Interviewer: What is the starting design, and how does it sit?

The target, a DUF3108 domain-containing protein from Bacteria candidate phyla: MRRARSCRWWFSVLAAALSLTWISPLDALLLTLTPRDRDEAMRAGRRSVFDESWGGEWRVDAGAGQAVTVMTPFHRLALAARNSAFQDRELKPRDVEALLKEQTGRLVFWATLRGRRVDFARYYVPALVAGREEIKASFSQNERTALRDEGGQYTARCQYVFPMESLDPRATVTLLVRDAEEQVVAKFTVDLSAMR

The starting nanobody, numbered sequentially rather than by an antibody scheme: QVQLQESGGGLVQAGGSLRLSCAASGRHAIINEAGWFRQAPGKEREFVAAIDESPGTTNYADSVKGRFTISRDNAKNTVYLQMNSLKPEDTAVYYCAAKIKENKGIIDVYWGQGTQVTVSS

Co-folded model of the target and the binder:
């Protein structure tokens, strides 16, 4: 955790890359990636490989150690490119096509949830609120046996998938998670206009 | 939160050997691919060695081929770098990096804080 001896030169380079806030105000959810969008995602991913803090564009924190990472087509491709750059490898066009075919039409939420029991998330049910509509997940998978963390609570990773074709790419949506008694146990406010 | 912790660095004479270790801590996470990078003073971070998830395909920078060996112990969720025939030009901070998949979820790249290796002539 001690990166206090930051070299001025290296931080200047990283700071310059991180200080380009133009991406945030102009970003919005891309339902379909044009060839230019694909090139941009791959370039963003490759440039990010040494950036430990990369990915904040798609992260929504709800406090108390709970968060969700939103997987969009752009994020999925950028992450794949970042992972390939790890060994200086290029994504093949075939792999890009397969990845996007798998992701098309889907908005994926990876939730990190916390609770007091090892099986706390087992029966959780997500919903996505868009305007006045409540959308059911097309796929839901809760970690059945949560991991005990340092504070004596439990952490579970859950995957929730929703259809995305009808979503307004500049809207704010709410991911709700309910328990078996239909009580809301987690709530994430997701600004689609702040992420690609 | 997933963290990587390097150990095994230190001061060694030229021609000597060191073994670096990199262990994942925090949440249980499956190391997919892992690698070692190094950064000498005034230079950019450079690739040293990498190992794939399985069957253990390895890749090395030309400057270390034949001298360094990367390996992994999946039971301990740990990656190793055996450094033999060390030279003064191997002096650097060595960083572990790993592609880590949590459950069936996202694979991302994580970095350790680094460990100093100093090779005296």
């Amino acid at each position: 955790m001690r990166r206090a001896r930051s070299c001025r030169w290296w931080f200047s380079v990283l700071a310059a890359a991180l200080s380009l806030t133009w991406i945030s105000p102009l970003d919005a959810l891309l339902l379909t990636l044009t060839p230019r969008d694909r090139d941009e995602a791959m370039r963003a991913g490759r440039r990010s490989v040494f950036d430990e803090s990369w990915g904040g564009e798609w992260r929504v924190d709800a406090g108390a150690g709970q968060a969700v990472t939103v997987m969009t087509p752009f994020h999925r491709l950028a992450l794949a490119a970042r992972n390939s750059a790890f060994q200086d490898r290029e994504l093949k066009p075939r792999d890009v096509e397969a990845l996007l075919k798998e992701q098309t039409g889907r908005l994926v939420f990876w939730a990190t949830l916390r609770g007091r029991r090892v099986d706390f998330a087992r029966y959780y049910v997500p919903a996505l609120v868009a305007g006045r509509e409540e959308i059911k997940a097309s796929f839901s998978q809760n970690e059945r046996t949560a991991l005990r963390d340092e504070g004596g609570q439990y952490t579970a990773r859950c995957q929730y998938v929703f259809p995305m074709e009808s979503l307004d790419p500049r809207a704010t949506v709410t991911l709700l998670v309910r328990d078996a008694e239909e009580q809301v146990v987690a709530k994430f406010t997701v600004d689609l206009s702040a992420m690609r | 939160q997933v963290q990587l912790q390097e150990s095994g660095g230190g001061l060694v004479q030229a021609g000597g050997s060191l073994r670096l270790s990199c262990a994942a801590s925090g949440r249980h996470a499956i190391i997919n691919e892992a690698g070692w990078f190094r950064q000498a003073p005034g230079k950019e971070r450079e690739f040293v060695a990498a190992i794939d998830e399985s069957p253990g395909t390895t890749n090395y920078a030309d400057s270390v081929k034949g001298r360094f060996t990367i390996s992994r112990d999946n039971a301990k969720n740990t990656v190793y770098l055996q450094m033999n025939s060390l030279k003064p030009e191997d002096t650097a901070v060595y960083y572990c990096a790993a592609k880590i998949k949590e459950n069936k979820g996202i694979i991302d790249v994580y970095w350790g804080q680094g460990t100093q290796v100093t090779v005296s002539s």

Designer: All structures and binding effects here are computed, not measured. The binder's CDR3 loop lies along the target helix carrying L79, R82, N83 and F86, and reaches a neighbouring sheet at T69, M71, W110 and R157. Binder framework residues F37, R45 and W111 gather around target F50, while CDR1 touches target E143, L147 and Q87.

Interviewer: What does the swap I107->T in CDR3 do?

Designer: It is predicted to strengthen binding, and becomes the running best. Both residues hydrogen-bond to target N83 through the backbone, so the contacts don't explain the gain. A smaller, polar side chain may simply suit that polar neighbour.

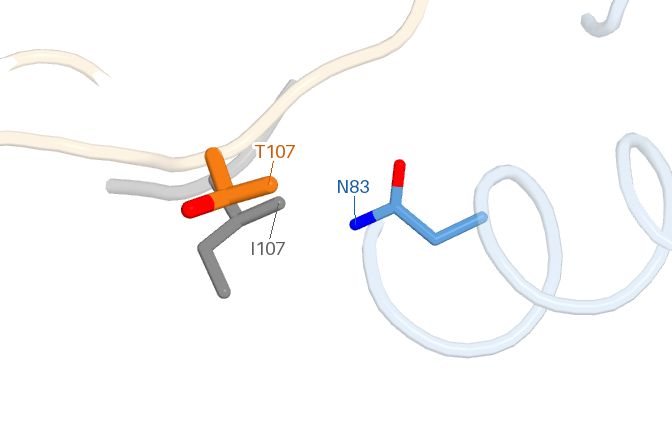
Binder swap I107->T beside target N83, with the old side chain gray, the new one orange and target residues blue. Only one of the repeated predictions is pictured each time, with dashes for its possible hydrogen bonds; the text follows the consensus of the predictions, so the two can differ.

Interviewer: And G105->Q with Y110->F, both in CDR3?

Designer: Predicted affinity is lower, so both are dropped. Binder G105 only grazes target W110 and R157, and binder Y110 has no stable contact. The variant has no reliable placement. Losing glycine's flexibility or tyrosine's hydroxyl might disturb the loop, but their effects can't be separated.

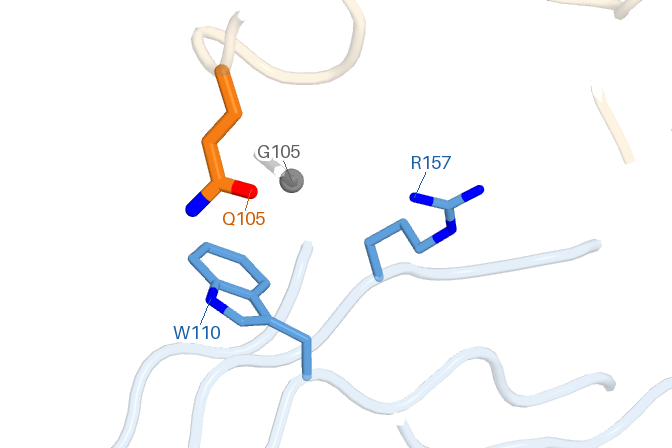
G105->Q overlaid on the earlier pose, near target W110 and R157.

Interviewer: What about N103->G in the same loop?

Designer: Predicted binding is essentially unchanged. The asparagine just brushes target E143 and glycine makes no lasting contact, so this side chain seems to contribute little. The running best keeps N103.

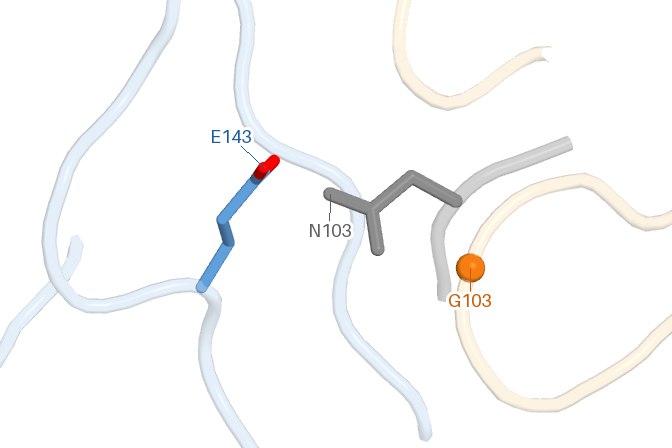
N103->G near target E143.

Interviewer: This round combines R27->K in CDR1 with I106->L and D108->S in CDR3.

Designer: Together they are predicted to weaken binding greatly, and are discarded. Binder R27 forms a salt bridge with target E143, lies against L147 and hydrogen-bonds to the T155 backbone. Binder I106 rests on target T69, M71, L79 and W110, while binder D108 pairs with target R82. The variant has no dependable pose. Two swaps look conservative, but lysine offers fewer hydrogen bonds and leucine branches differently; serine removes a charge outright. Any could be responsible.

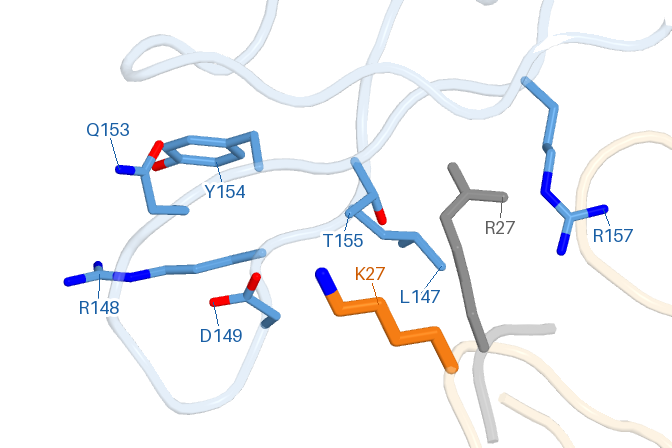
R27->K overlaid on the earlier pose, with target residues including L147, T155 and R157.

Interviewer: How does Y110->D fare by itself?

Designer: Predicted affinity is much lower, and the tyrosine stays. It has no consistent target contact, so no lost contact explains why the pose becomes uncertain. Perhaps it supports the binder's own loop.

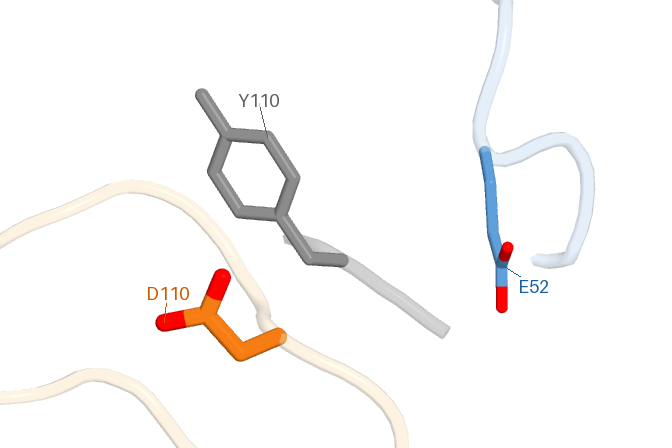
Binder Y110->D near target E52.

Interviewer: What happens with A97->E, at the base of CDR3?

Designer: Predicted binding is sharply reduced, so alanine remains. Its methyl group sits against target F86, and with glutamate no convincing pose emerges. A longer, charged side chain probably fits poorly beside that nonpolar ring.

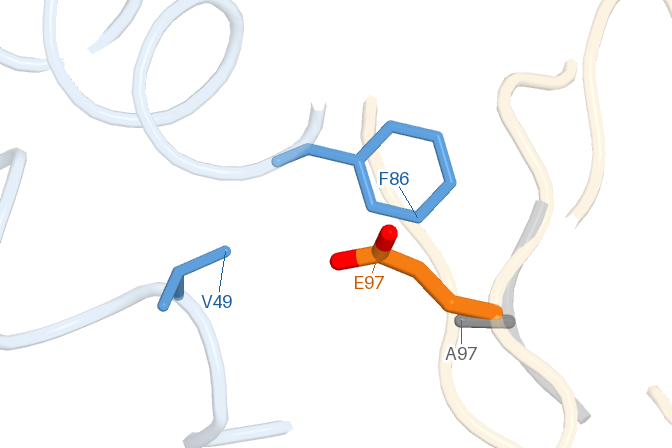
A97->E overlaid on the earlier pose, beside target V49 and F86.

Interviewer: And D108->Y with V109->M?

Designer: The pair is predicted to weaken binding severely and isn't kept. Binder D108 touches target L79 and bridges to R82. Binder V109 nestles against target N83 and F86, with a backbone hydrogen bond to R82. The variant can't be placed with confidence; lost charge, added bulk or both could be at fault.

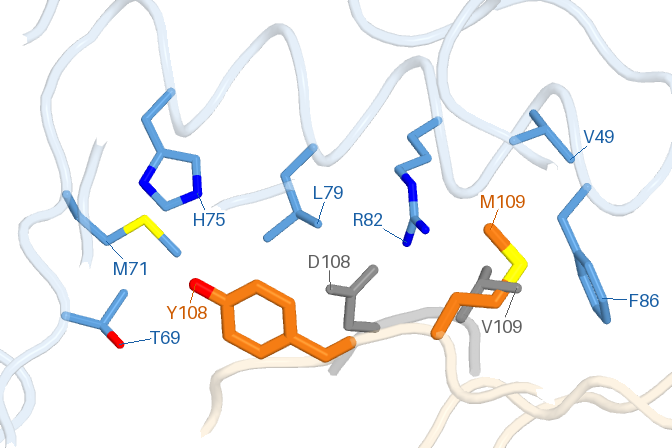
V109->M and D108->Y, with target residues including V49, L79, R82 and F86.

Interviewer: What does A98->D do in CDR3?

Designer: Predicted affinity falls a long way, and the swap is rejected. The alanine scarcely reaches target F86, yet aspartate leaves the pose unresolved. A charge here may disturb the loop's base or be hard to bury.

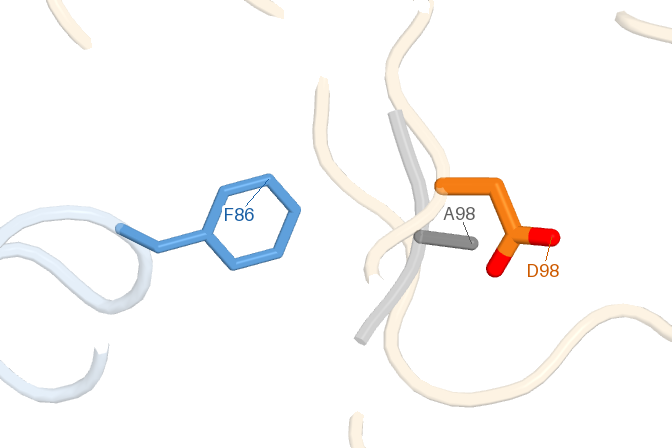
A98->D near target F86.

Interviewer: How about D108->Q alone?

Designer: Predicted binding is greatly reduced, so D108 stays. Glutamine can hydrogen-bond but cannot replace the salt bridge to target R82, and no trustworthy pose results. The serine and tyrosine variants also lack this charge, which suggests it matters, though only this round isolates the position.

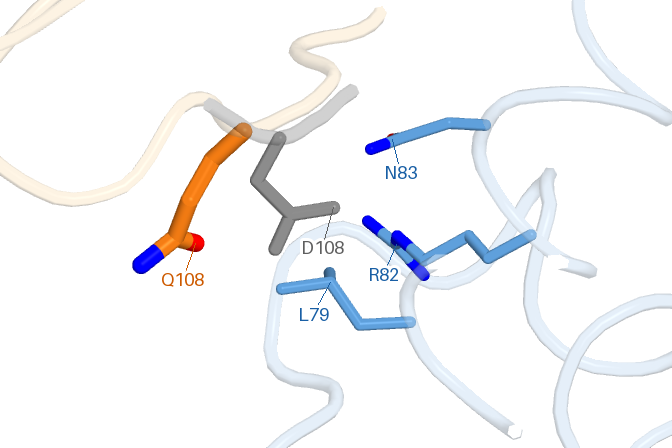
D108->Q beside target L79, R82 and N83.

Interviewer: This round pairs R27->Y and G35->L in CDR1.

Designer: Predicted affinity is far lower, and neither is retained. Tyrosine cannot form binder R27's salt bridge with target E143, and leucine adds branched bulk where binder G35 skims target F86. With no settled pose, the cause remains open.

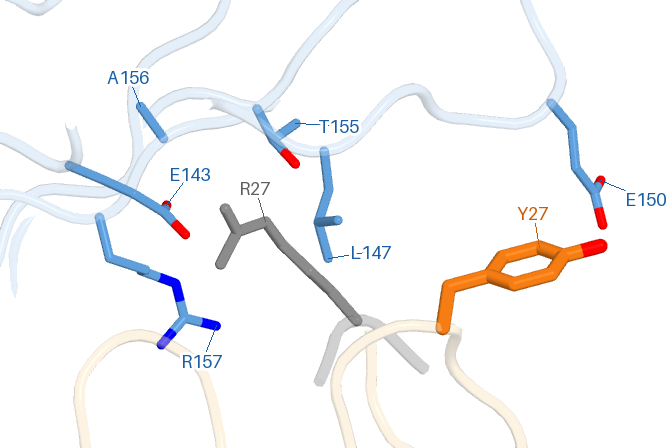
R27->Y overlaid on the earlier pose, with target residues including E143, L147, T155 and R157.

Interviewer: What about K99->L with V109->I in CDR3?

Designer: They are predicted to strengthen binding substantially, giving a new running best. Binder L99 lies against target N83 and F86 as lysine does, but without a charge. Binder I109 contacts target V49, R82 and F86, giving up valine's N83 contact and backbone bond to R82. The pose shifts: binder F47 meets target Q87 and D88, while binder R27 loses its bridge to target E143, and binder T107 its backbone bond to target N83. Better nonpolar cover around F86 is a plausible reason, though neither swap can take sole credit.

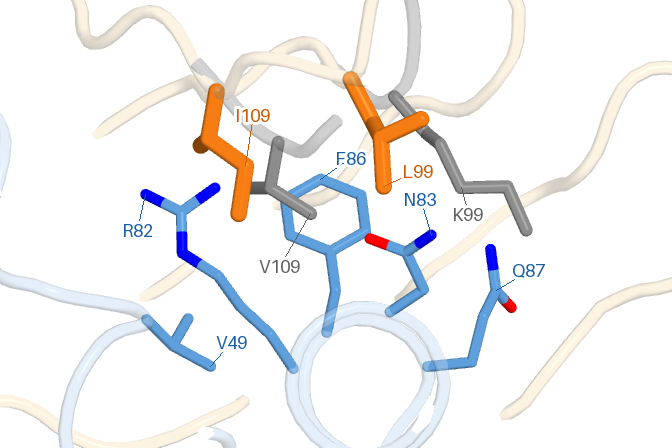
V109->I and K99->L among target V49, R82, N83, F86 and Q87.

Interviewer: And E102->D with K104->R, also in CDR3?

Designer: Predicted binding is reduced, so the running best stands. Binder E102 has a salt bridge and a backbone hydrogen bond with target R157, which the shorter aspartate hardly reaches. At binder position 104, lysine rests on target W110, whereas arginine lies against target R157 and near R59, both positive. Both swaps preserve charge, but apparently put it in less useful places.

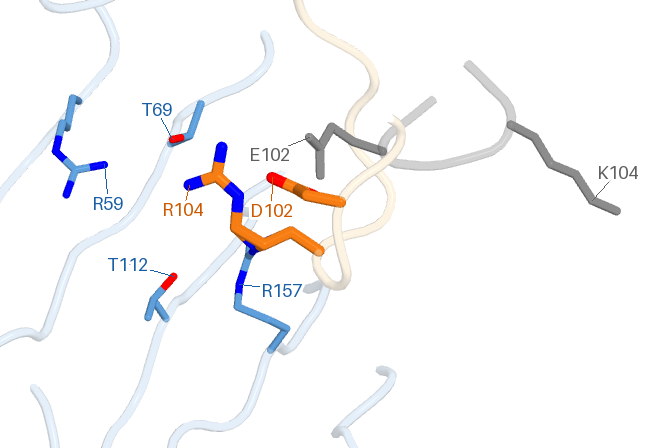
K104->R and E102->D, with the old binder overlaid on the new pose, near target R59, T69, T112 and R157.

Interviewer: What does L99->G do?

Designer: Predicted affinity is much lower, and leucine is retained. Glycine loses the contact with target N83 and only grazes F86. Binder E102 and T107 also lose hydrogen bonds to the target, suggesting that leucine both fills space and steadies the loop.

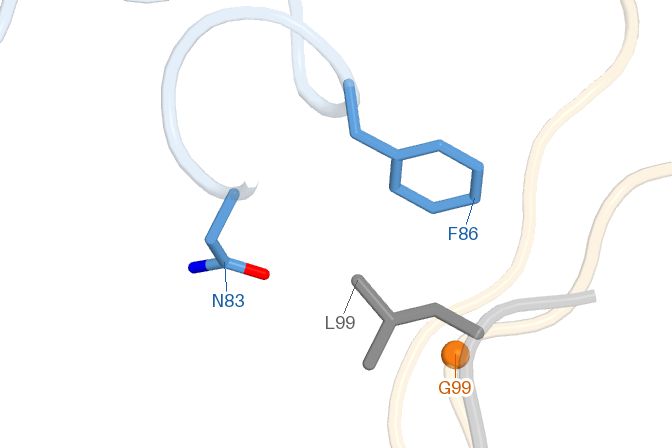
L99->G beside target N83 and F86.

Interviewer: How does G35->K fare with N103->G and K104->S?

Designer: Predicted binding is improved, and all three join the running best. Where binder G35 barely reaches target F86, lysine lies along that residue, hydrogen-bonds to its backbone and forms a salt bridge with target D88. The two CDR3 swaps give up most of their contact with target W110. The pose shifts, and binder T107 regains its backbone bond to target N83. Lysine's slim chain and charged tip offer an appealing explanation, but it isn't tested alone.

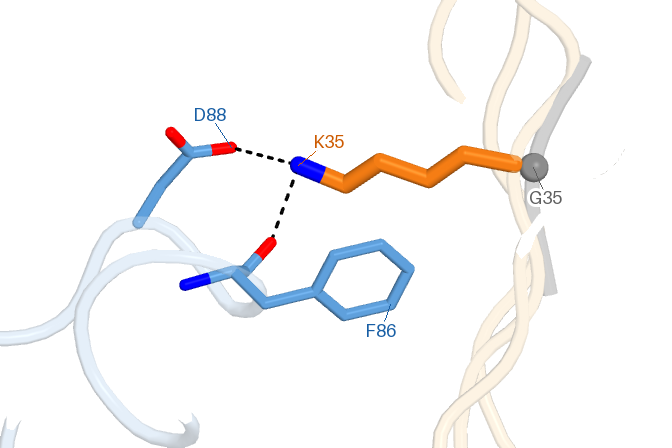
G35->K, with the old binder overlaid on the new pose, beside target F86 and D88.

Interviewer: What about R27->I with L99->Y?

Designer: This combination is predicted to weaken binding markedly and is set aside. Binder I27 keeps arginine's contact with target L147 and adds T155. Binder Y99 touches target N83, F86 and Q87, just as leucine does. Binder I109 loses target V49 but gains a backbone bond to R82. The ring may crowd the site, though these contacts hardly explain so large a drop.

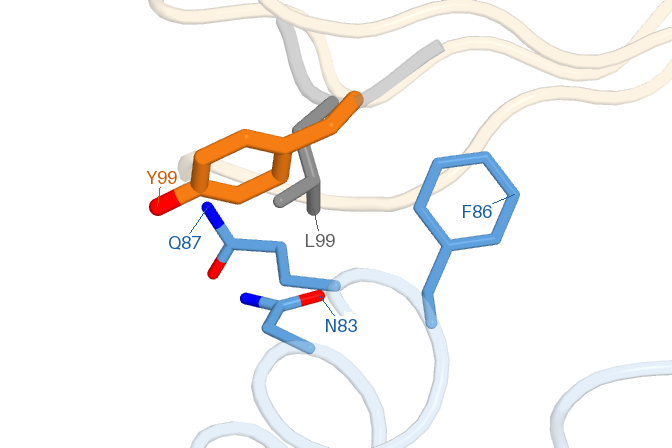
L99->Y beside target N83, F86 and Q87.

Interviewer: And T107->Q?

Designer: Predicted affinity is about the same, so threonine stays. The backbone hydrogen bond to target N83 persists, and either polar side chain seems acceptable.

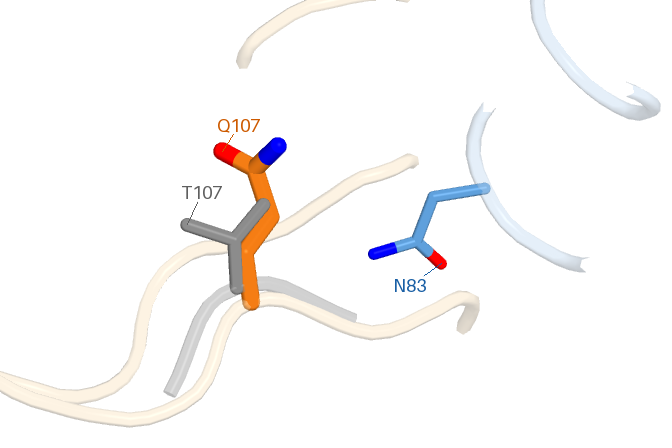
T107->Q beside target N83.

Interviewer: What happens with R27->M and L99->P?

Designer: Predicted binding is reduced, and neither is adopted. Binder M27 still rests on target L147. Binder P99 keeps target F86 but loses N83 and Q87, and binder I109 leaves target V49. Proline may cover too little of the helix, although methionine could share the blame.

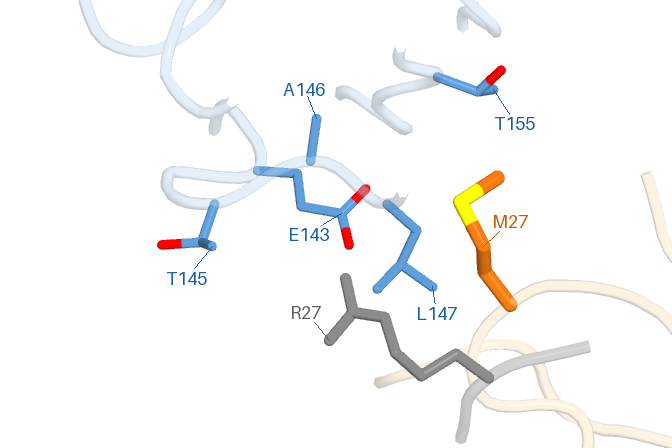
R27->M near target E143, T145, A146, L147 and T155.

Interviewer: Which design comes out best overall?

Designer: The one carrying G35->K, K99->L, N103->G, K104->S, I107->T and V109->I. Its predicted affinity is far higher than the starting design's, and its interface is modelled with confidence.

Its sequence: QVQLQESGGGLVQAGGSLRLSCAASGRHAIINEAKWFRQAPGKEREFVAAIDESPGTTNYADSVKGRFTISRDNAKNTVYLQMNSLKPEDTAVYYCAALIKEGSGITDIYWGQGTQVTVSS

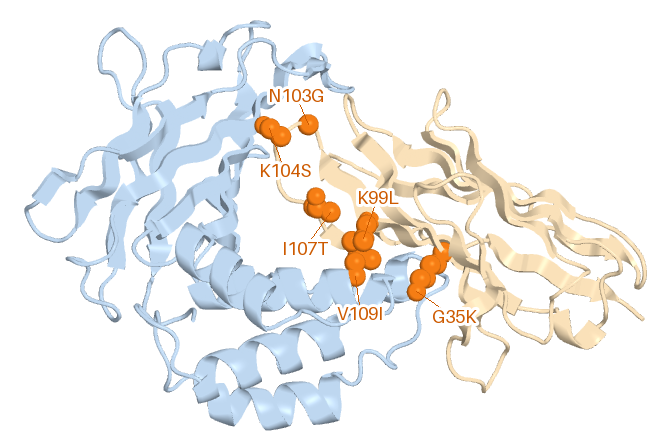
The whole final complex, with the target pale blue, the binder pale orange and side chains that differ from the start as orange spheres.

Interviewer: So what does this target want from a binder?

Designer: The predictions favor nonpolar cover around target F86, from a small A97 and medium-sized L99 and I109 on the binder. Around that centre they favor complementary charges: binder D108 for target R82, E102 for target R157 and, less certainly, K35 for target D88. Binder position 107 does well with a polar side chain while its backbone bonds to target N83.

Binder I106 on target T69, M71 and W110 carries one flank, and binder F37, R45 and W111 around target F50 carry another, though none of these is varied alone. Binder R27 rests on target L147, and every replacement comes with other swaps, so its role is uncertain.

On the binder, the predictions argue against acids at 97, 98 and 110, neutralizing 108 and stripping 99 to glycine. More tentatively, they disfavor shortening the acid at 102 and placing tyrosine or proline at 99.